# Shaping a minibinder against bleomycin resistance protein

The target, a bacterial bleomycin resistance protein: MADANSATRAAGRARVKSSTPVFLVGDIQATISWYQRIGFEAEYFPPGFGILSRDDVRIFVQGHPGYKRPHDPGRYERDAWDLYIETDNVAALFAEFSDQPEVEITGALSERDYGQIEFEVTDPNGYVLVFAQPSDS

The starting minibinder, 79 residues long: MSLVEKLARKEMTIEEFEELAAILEEYVRKNRDRFDDGELAASGFWAGSTRYFAGEDTPEGIEQAYDFLAHFLEMVRSN

In silico complex, binder last:
């Protein structure tokens, strides 16, 4: 049974609910169009603000004309991701994305040592999205 | 001359960018039920971007600040 401190803390403790990644981009309309190709819906608030969503995943897009992400030549050696998204069927999603000619798969579907089957795409701004499914699901 | 007229004539100082952005933010806060969640998020972005670009105090930054602030005002007027 829970002790008094644990029960009191659980009942009265503020809860965090969710997080929404925020991507700063230079060309918001091109960004919105690219994400729509991979099945995201978009709500556009011109100028320069968009909300992308697919199922329970939400991304804010902020457009500052002319902005370009700083180049980091060591980024790919460090296996740096910007967003890690769990899906219930990573193989089906990989096939869906592979059917999109303007979508660059930058990491092929593979099973990882840490128990995930995943693939990687890179958006036109250089944001790296990994889609993953636990190997035992 | 009102801040809205100064905006239309592109005759604002950096302080006036801050002043009008704050007025619009206060209006949105006091009238939240007239805006959906996306519009509320957009209003925060437009206010912050106005301040950022006006604060750069370059010709290009000032032009961007006018664009963000004009659209913020238009959204507020439409609701």
């Amino acid at each position: 049974m829970a002790d008094a401190n644990s029960a009191t803390r659980a009942a009265g403790r503020a809860r965090v609910k969710s997080s929404t990644p925020v991507f700063l981009v230079g060309d918001i309309q091109a960004t919105i169009s690219w994400y729509q190709r991979i099945g995201f819906e978009a709500e556009y608030f011109p100028p320069g603000f968009g909300i992308l969503s697919r199922d329970d995943v939400r991304i804010f897009v902020q457009g500052h004309p002319g902005y370009k992400r700083p180049h980091d030549p060591g980024r790919y050696e460090r296996d740096a991701w910007d967003l890690y998204i769990e899906t219930d069927n990573v193989a089906a999603l990989f096939a869906e994305f592979s059917d999109q000619p303007e979508v660059e798969i930058t990491g092929a579907l593979s099973e990882r040592d840490y128990g995930q089957i995943e693939f990687e795409v890179t958006d036109p701004n250089g944001y790296v999205l990994v889609f993953a499914q636990p190997s035992d699901s | 001359m009102s801040l809205v007229e100064k905006l239309a004539r592109k005759e604002m100082t950096i302080e006036e960018f801050e002043e009008l952005a704050a007025i619009l933010e206060e209006y949105v806060r006091k009238n939240r039920d007239r805006f959906d969640d996306g519009e509320l998020a957009a209003s925060g972005f437009w206010a912050g971007s106005t301040r950022y670009f006006a604060g750069e105090d370059t010709p290009e930054g000032i032009e961007q600040a006018y664009d963000f602030l004009a659209h913020f005002l238009e959204m507020v007027r439409s609701n």

The site on the target comprises strand residues E43, F45, G48, F49, I51, F60, Q62, G63 and H64, and loop prolines P46, P47 and P65. Every structure and binding outcome here comes from computation rather than experiment.

Each candidate is made from, and compared with, the best design so far, called the template. Changes are always in the binder.

## S49L+Q64F

Problem: Binder S49 in helix 3 hydrogen-bonds to target H64, and binder Q64 in helix 4 rests against target P65. Does S49L+Q64F give better predicted affinity than the starting template?

Solution: No, predicted affinity is poorer, and no reliable pose emerges. Leucine cannot make serine's hydrogen bond and phenylalanine adds bulk, but neither effect is isolated.

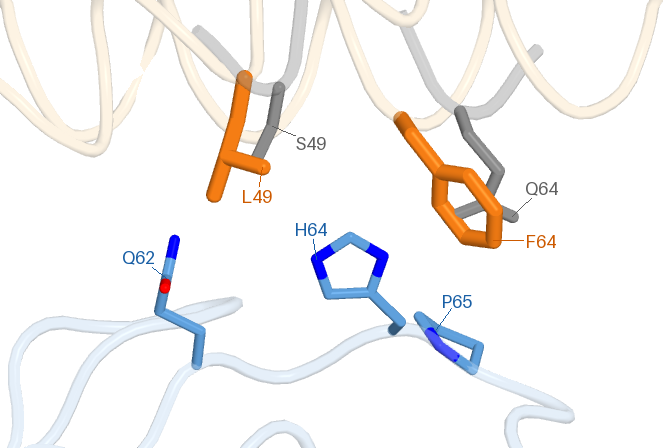
S49L+Q64F near target Q62, H64 and P65, with old side chains gray, new ones orange and target residues blue. Only one of the repeated predictions is pictured each time, with dashes for its possible hydrogen bonds; the text counts only contacts that most of the models share.

## W46N+Q64E

Problem: Binder W46 in helix 3 covers target F45, P46 and P47 and hydrogen-bonds to the P47 backbone. Binder Q64 touches target P65. Would modelled binding be better or worse after W46N+Q64E?

Solution: Worse, by prediction, with the binder's placement uncertain. Asparagine probably cannot replace the broad tryptophan ring, though the new negative charge may also contribute.

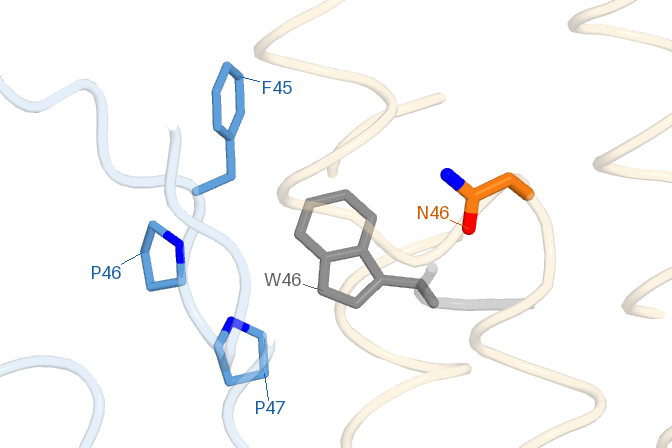
W46N, overlaid on the template's pose, beside target F45, P46 and P47.

## F45I+F53R

Problem: In helix 3, binder F45 contacts target G48, F49, Q62 and H64, and binder F53 also meets that histidine. How does F45I+F53R look for binding?

Solution: Poor; predicted binding deteriorates, leaving no dependable complex to inspect. Two aromatic rings go at once, and either loss could be responsible.

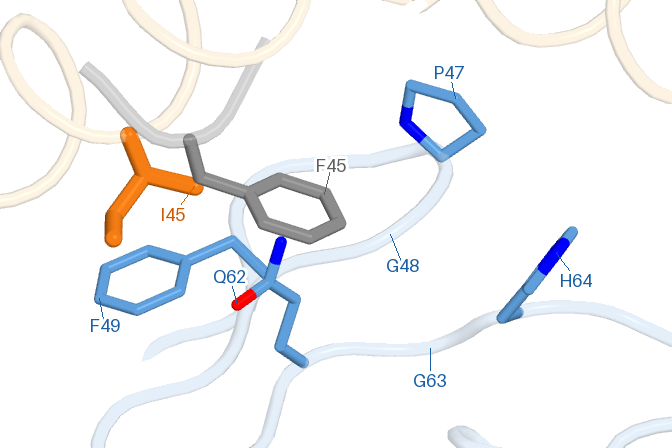
F45I among target G48, F49, Q62 and H64.

## E39Y

Problem: Binder E39 in helix 3 lies against target F45. Does E39Y raise the expected affinity above the template's?

Solution: No, expected affinity falls. Tyrosine could in principle stack with the target's phenylalanine, but the pose is unresolved, so contacts cannot explain the result.

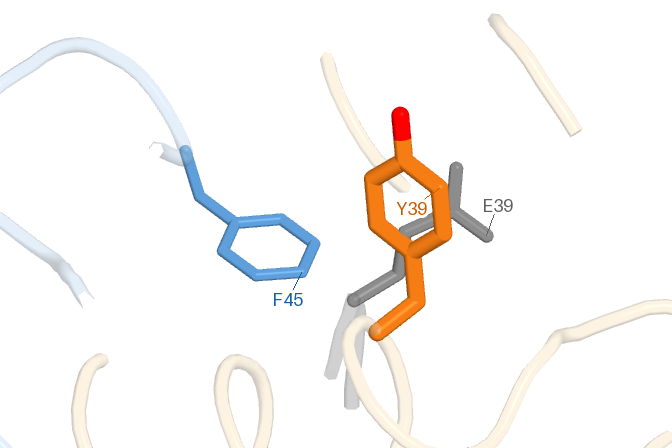
E39Y beside target F45.

## F68H

Problem: Binder F68 in helix 4 sits against target P47. Is the binder predicted to bind better or worse after F68H?

Solution: Better, by prediction, and F68H enters the template. Binder H68 still meets target P47, with a smaller, more polar ring. Elsewhere, binder F45 and S49 lose their contacts with target H64, and binder W46 loses its hydrogen bond to the target P47 backbone. The binder may settle differently, but these losses do not explain the gain.

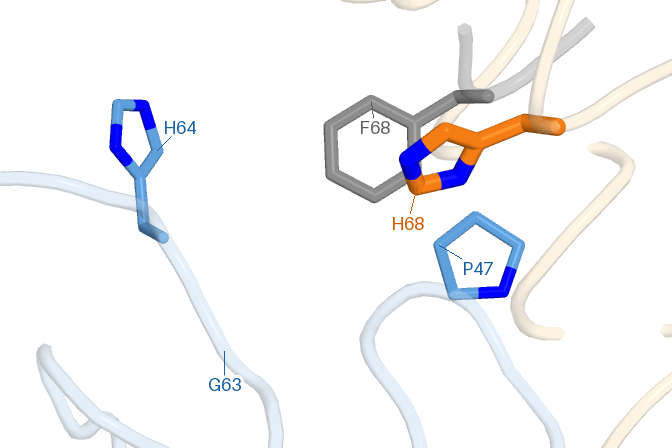
F68H with target P47, G63 and H64.

## H71L

Problem: Binder H71 in helix 4 lies across target P46 and P47. How does H71L look for binding?

Solution: Very poor; computed binding deteriorates sharply, with no trustworthy pose. Prolines often pack well against flat aromatic faces, so branched leucine may offer the wrong shape despite being hydrophobic.

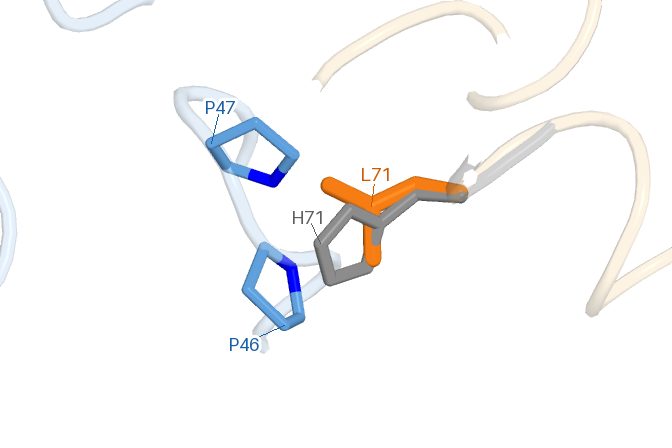
H71L, overlaid on the template's pose, beside target P46 and P47.

## A42M+W46E

Problem: Binder A42 in helix 3 nestles against target F45 and F49, while binder W46 touches target F45 and P46. Does A42M+W46E improve predicted affinity?

Solution: No, predicted affinity is far poorer, and the binder finds no clear position. Methionine may crowd the phenylalanines, or glutamate may be costly to bury on this nonpolar patch.

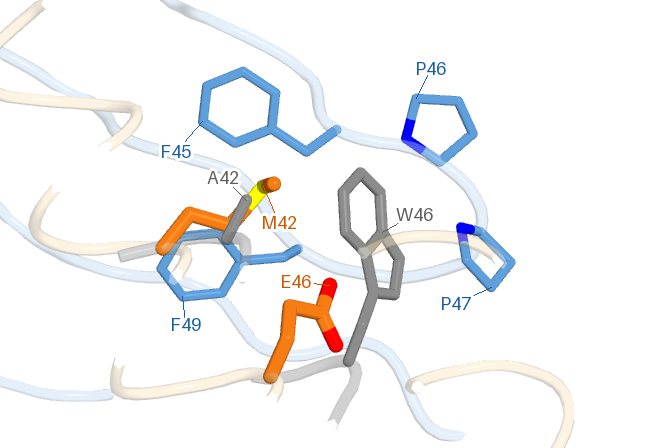
A42M+W46E against target F45, P46, P47 and F49.

## A41M+H71R

Problem: Binder A41 in helix 3 contacts target F49 and F60, and binder H71 contacts target P46 and P47. Would A41M+H71R strengthen or weaken modelled binding?

Solution: Modelled binding is much weaker, and the arrangement is uncertain. Given H71L, losing the histidine ring could be enough, so this says little about methionine at position 41.

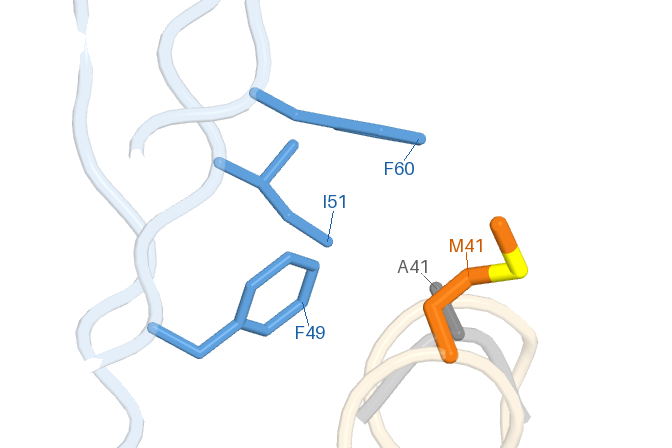
A41M near target F49, I51 and F60.

## F45R+H71N

Problem: Binder F45 meets target G48, F49 and Q62, while binder H71 covers target P46 and P47. What is the outlook for binding with F45R+H71N?

Solution: Very poor; predicted binding drops steeply, without a credible pose. Asparagine keeps some of histidine's polarity but lacks its ring. That may account for the drop, as may placing a charged arginine beside target F49.

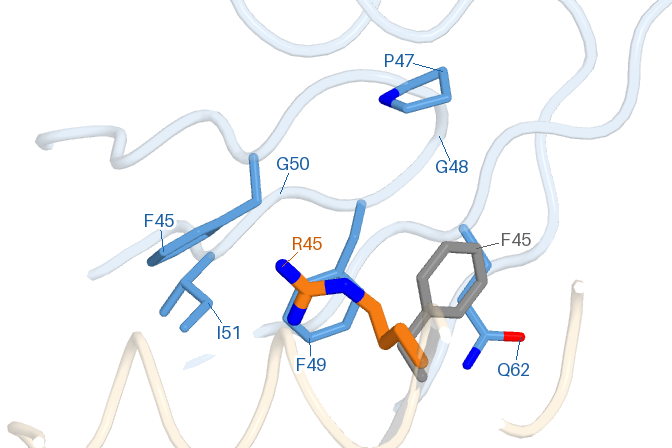
F45R, overlaid on the template's pose, near target G48, F49 and Q62.

## D36K+A42W

Problem: Binder D36, in a loop, lies near the similarly charged target E43. Binder A42 touches target F45 and F49. Does D36K+A42W give better computed affinity than the template has?

Solution: No, computed affinity is far poorer, and the new contacts cannot be assigned. Lysine should remove the charge repulsion, but any benefit may be swamped by forcing tryptophan into an alanine's space.

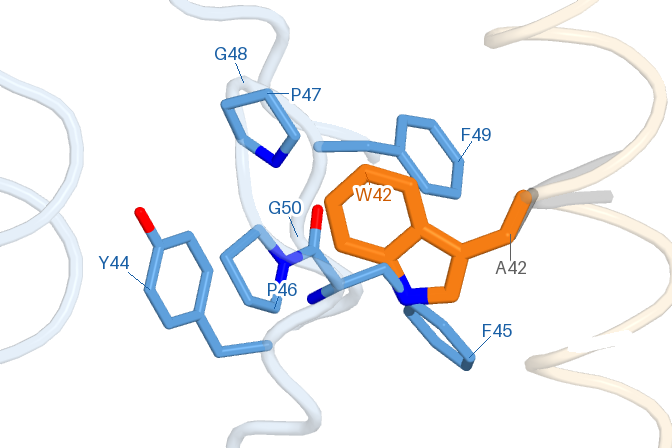
A42W from D36K+A42W, overlaid on the template's pose, near target F45, G48 and F49.

## H71M

Problem: Binder H71 presents its ring to target P46 and P47. Would predicted binding be better or worse after H71M?

Solution: Much worse, the prediction suggests, with no settled pose. Flexible methionine fails as branched leucine does, implying that these prolines favor histidine's flat shape, its polarity, or both.

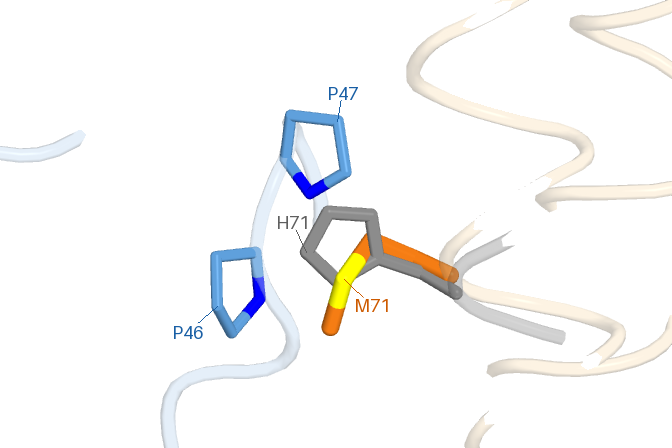
H71M beside target P46 and P47.

## A42W

Problem: The methyl group of binder A42 contacts target F45 and F49. How does A42W alone look for binding?

Solution: Very poor; modelled binding deteriorates greatly, and the binder cannot be placed reliably. Tryptophan is probably too large to let helix 3 sit close. It is enough to produce a loss like that of D36K+A42W, leaving lysine's own effect unknown.

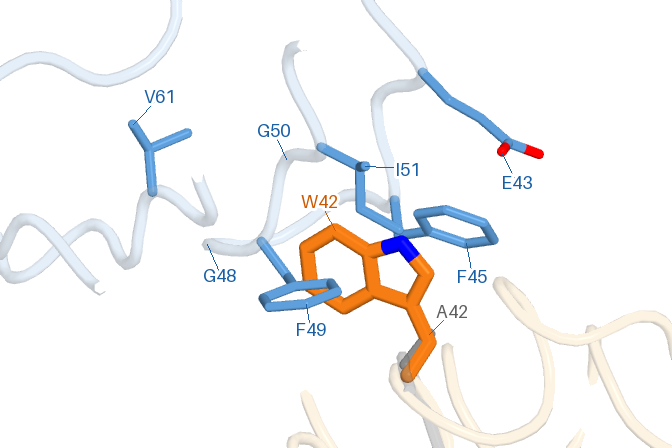
A42W, overlaid on the template's pose, near target E43, F45, F49 and I51.

## A41L+F45N

Problem: Binder A41 touches target F49 and F60, and binder F45 touches target G48, F49 and Q62. Does A41L+F45N improve on the template's predicted affinity?

Solution: Yes, predicted affinity is better, and both changes join F68H in the template. Binder L41 keeps alanine's partners, while binder N45 touches only target F49. Binder W46 trades packing against target P46 for a hydrogen bond to that residue's backbone.

Leucine may fill the hydrophobic patch more fully while the smaller asparagine, one helical turn away, makes room. Neither change can be credited separately.

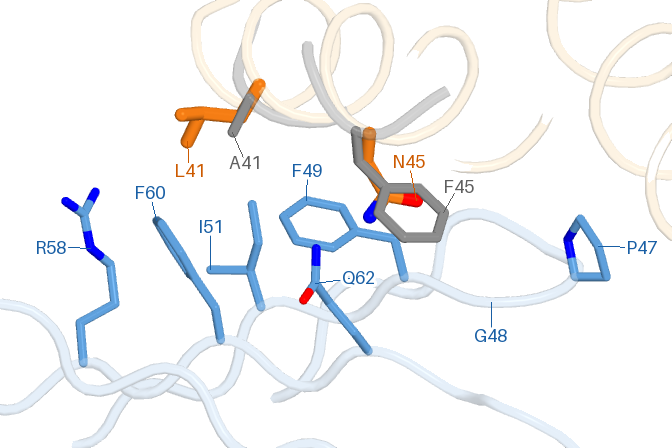
A41L+F45N near target G48, F49, I51, F60 and Q62.

## F53M+Q64E

Problem: Binder F53 leans on target H64, and binder Q64 on target P65. Is binding expected to be better or worse after F53M+Q64E?

Solution: It is expected to be far worse. Binder M53 makes no lasting contact with the target, and binder E64 only grazes target P65. This end of the interface seems to loosen, perhaps for want of a ring against the histidine, though glutamate may share the blame.

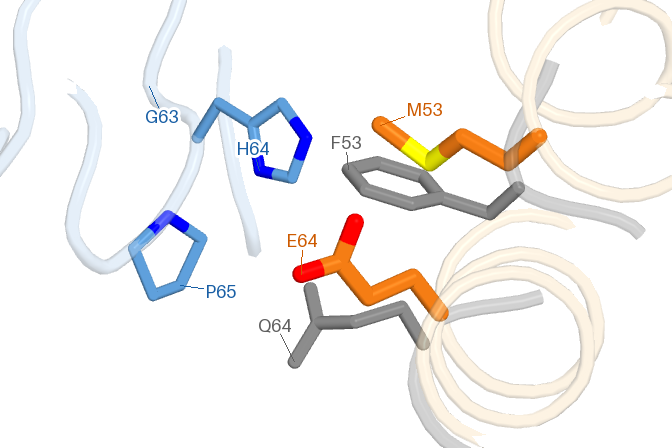
F53M+Q64E near target G63, H64 and P65.

## N45W+H71Y

Problem: Binder N45 contacts target F49, and binder H71 contacts target P46 and P47. How does N45W+H71Y look for binding?

Solution: Poor; computed binding deteriorates. Binder W45 spreads over target P47, G48, F49 and Q62, and binder Y71 retains both prolines, but D67 in binder helix 4 loses touch with target P47. The larger rings may disturb neighboring packing, so wider contact need not mean a better fit.

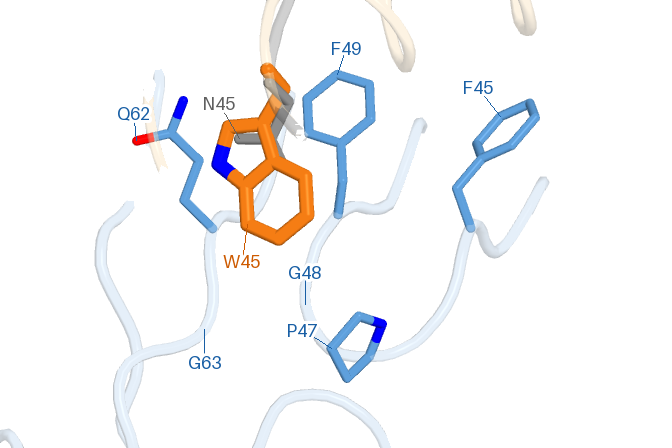
N45W among target P47, G48, F49 and Q62.

## N45H+H68Y

Problem: Binder N45 rests against target F49, and binder H68 against target P47. Does N45H+H68Y give higher modelled affinity than the template?

Solution: No, modelled affinity is lower. Binder H45 contacts target G48, F49 and Q62 and hydrogen-bonds to the G48 backbone. Binder Y68 keeps target P47, but binder Q64 leaves target P65. Since histidine also outperforms phenylalanine at position 68, a larger ring there may be the cost, although this pair cannot establish it.

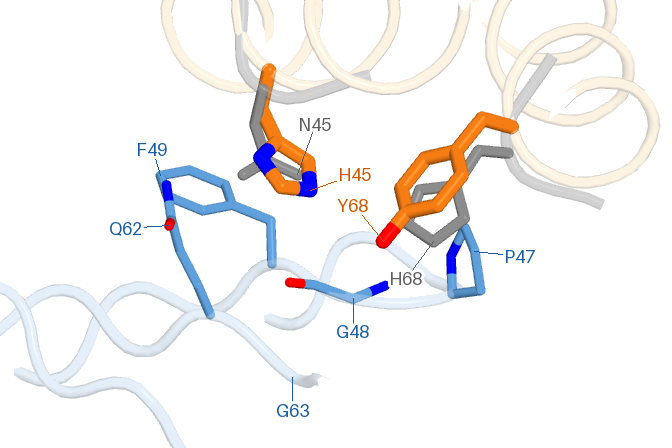
N45H+H68Y near target P47, G48, F49 and Q62.

## A42M+Y52R

Problem: In helix 3, binder A42 meets target F45 and F49, and binder Y52 meets target H64. Would predicted binding be better or worse after A42M+Y52R?

Solution: Far worse, by prediction. Binder M42 keeps both phenylalanines, but binder R52 merely brushes target Q62, and binder W46 leaves target F45. New hydrogen bonds link binder N45 and S49 to target Q62, and binder E56 to target H64, while binder D36 is no longer near target E43.

Helix 3 may have shifted, with the polar gains failing to repay the lost aromatic packing. Either change could cause this.

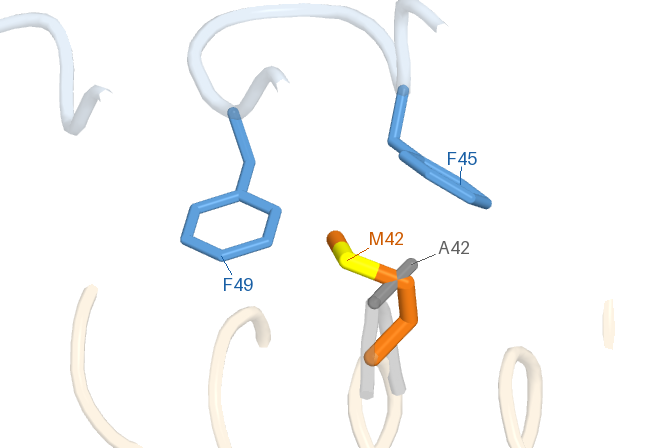
A42M against target F45 and F49.

## D36T+F53Y

Problem: Binder D36 holds a negative charge near target E43, and binder F53 lies against target H64. How does D36T+F53Y look for binding?

Solution: Promising: predicted binding improves, and both changes are kept. Neutral binder T36 makes only glancing contact with target E43. Binder Y53 preserves the packing against target H64 and adds a hydrogen bond to it. Relief of repulsion and the new hydroxyl are both plausible causes, and their shares are unknown.

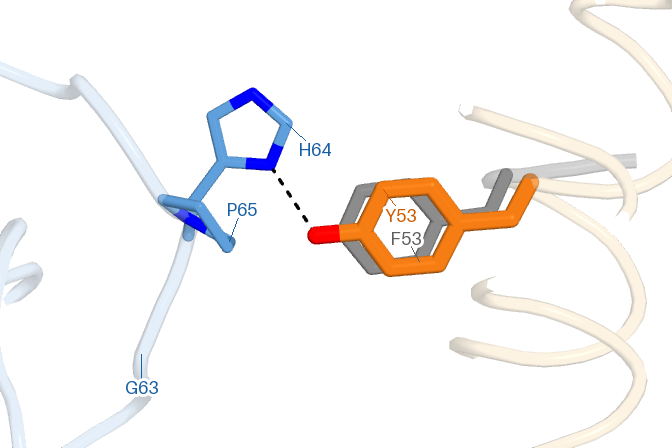
F53Y beside target G63, H64 and P65.

## The resulting design: D36T+A41L+F45N+F53Y+F68H

The best design overall is: MSLVEKLARKEMTIEEFEELAAILEEYVRKNRDRFTDGELLASGNWAGSTRYYAGEDTPEGIEQAYDHLAHFLEMVRSN

Its predicted binding is far better than that of the starting design, and its interface is modelled with confidence.

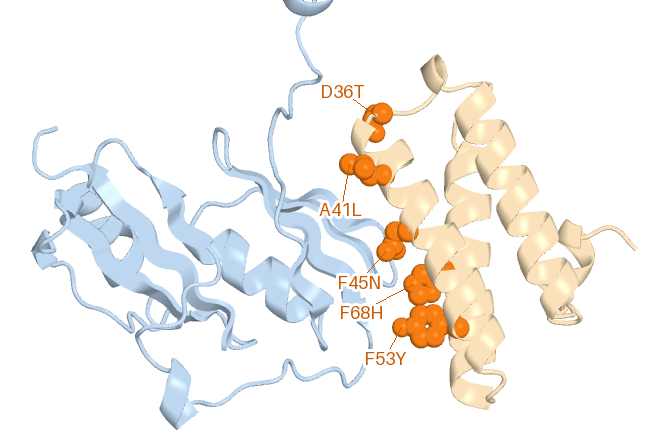
The final complex, with the target pale blue, the binder pale orange and side chains that differ from the start as orange spheres.

## What this target wants from a binder

The predictions favor a helix lying close against the target's phenylalanines. Binder L41 supplies a hydrophobic side chain for target F49 and F60, small A42 fits against target F45 and F49, and binder W46 covers target F45 while hydrogen-bonding to the target P46 backbone. Compact asparagine serves at binder position 45, at least alongside L41.

From helix 4, histidine is the favored partner for the target's prolines: binder H68 meets target P47, as does binder D67, and binder H71 spans target P46 and P47. The predictions also favor, as a pair, a hydrogen-bonding aromatic at binder position 53 against target H64 and a neutral residue at binder position 36 near target E43.

The changes most clearly disfavored, each tested alone, are A42W, H71L, H71M and, less severely, E39Y. Paired changes suggest also avoiding methionine at binder position 42, glutamate at 64, a larger ring at 68, and removal of the rings at 46, 52 and 53. Extra contacts and hydrogen bonds do not by themselves ensure better predicted binding.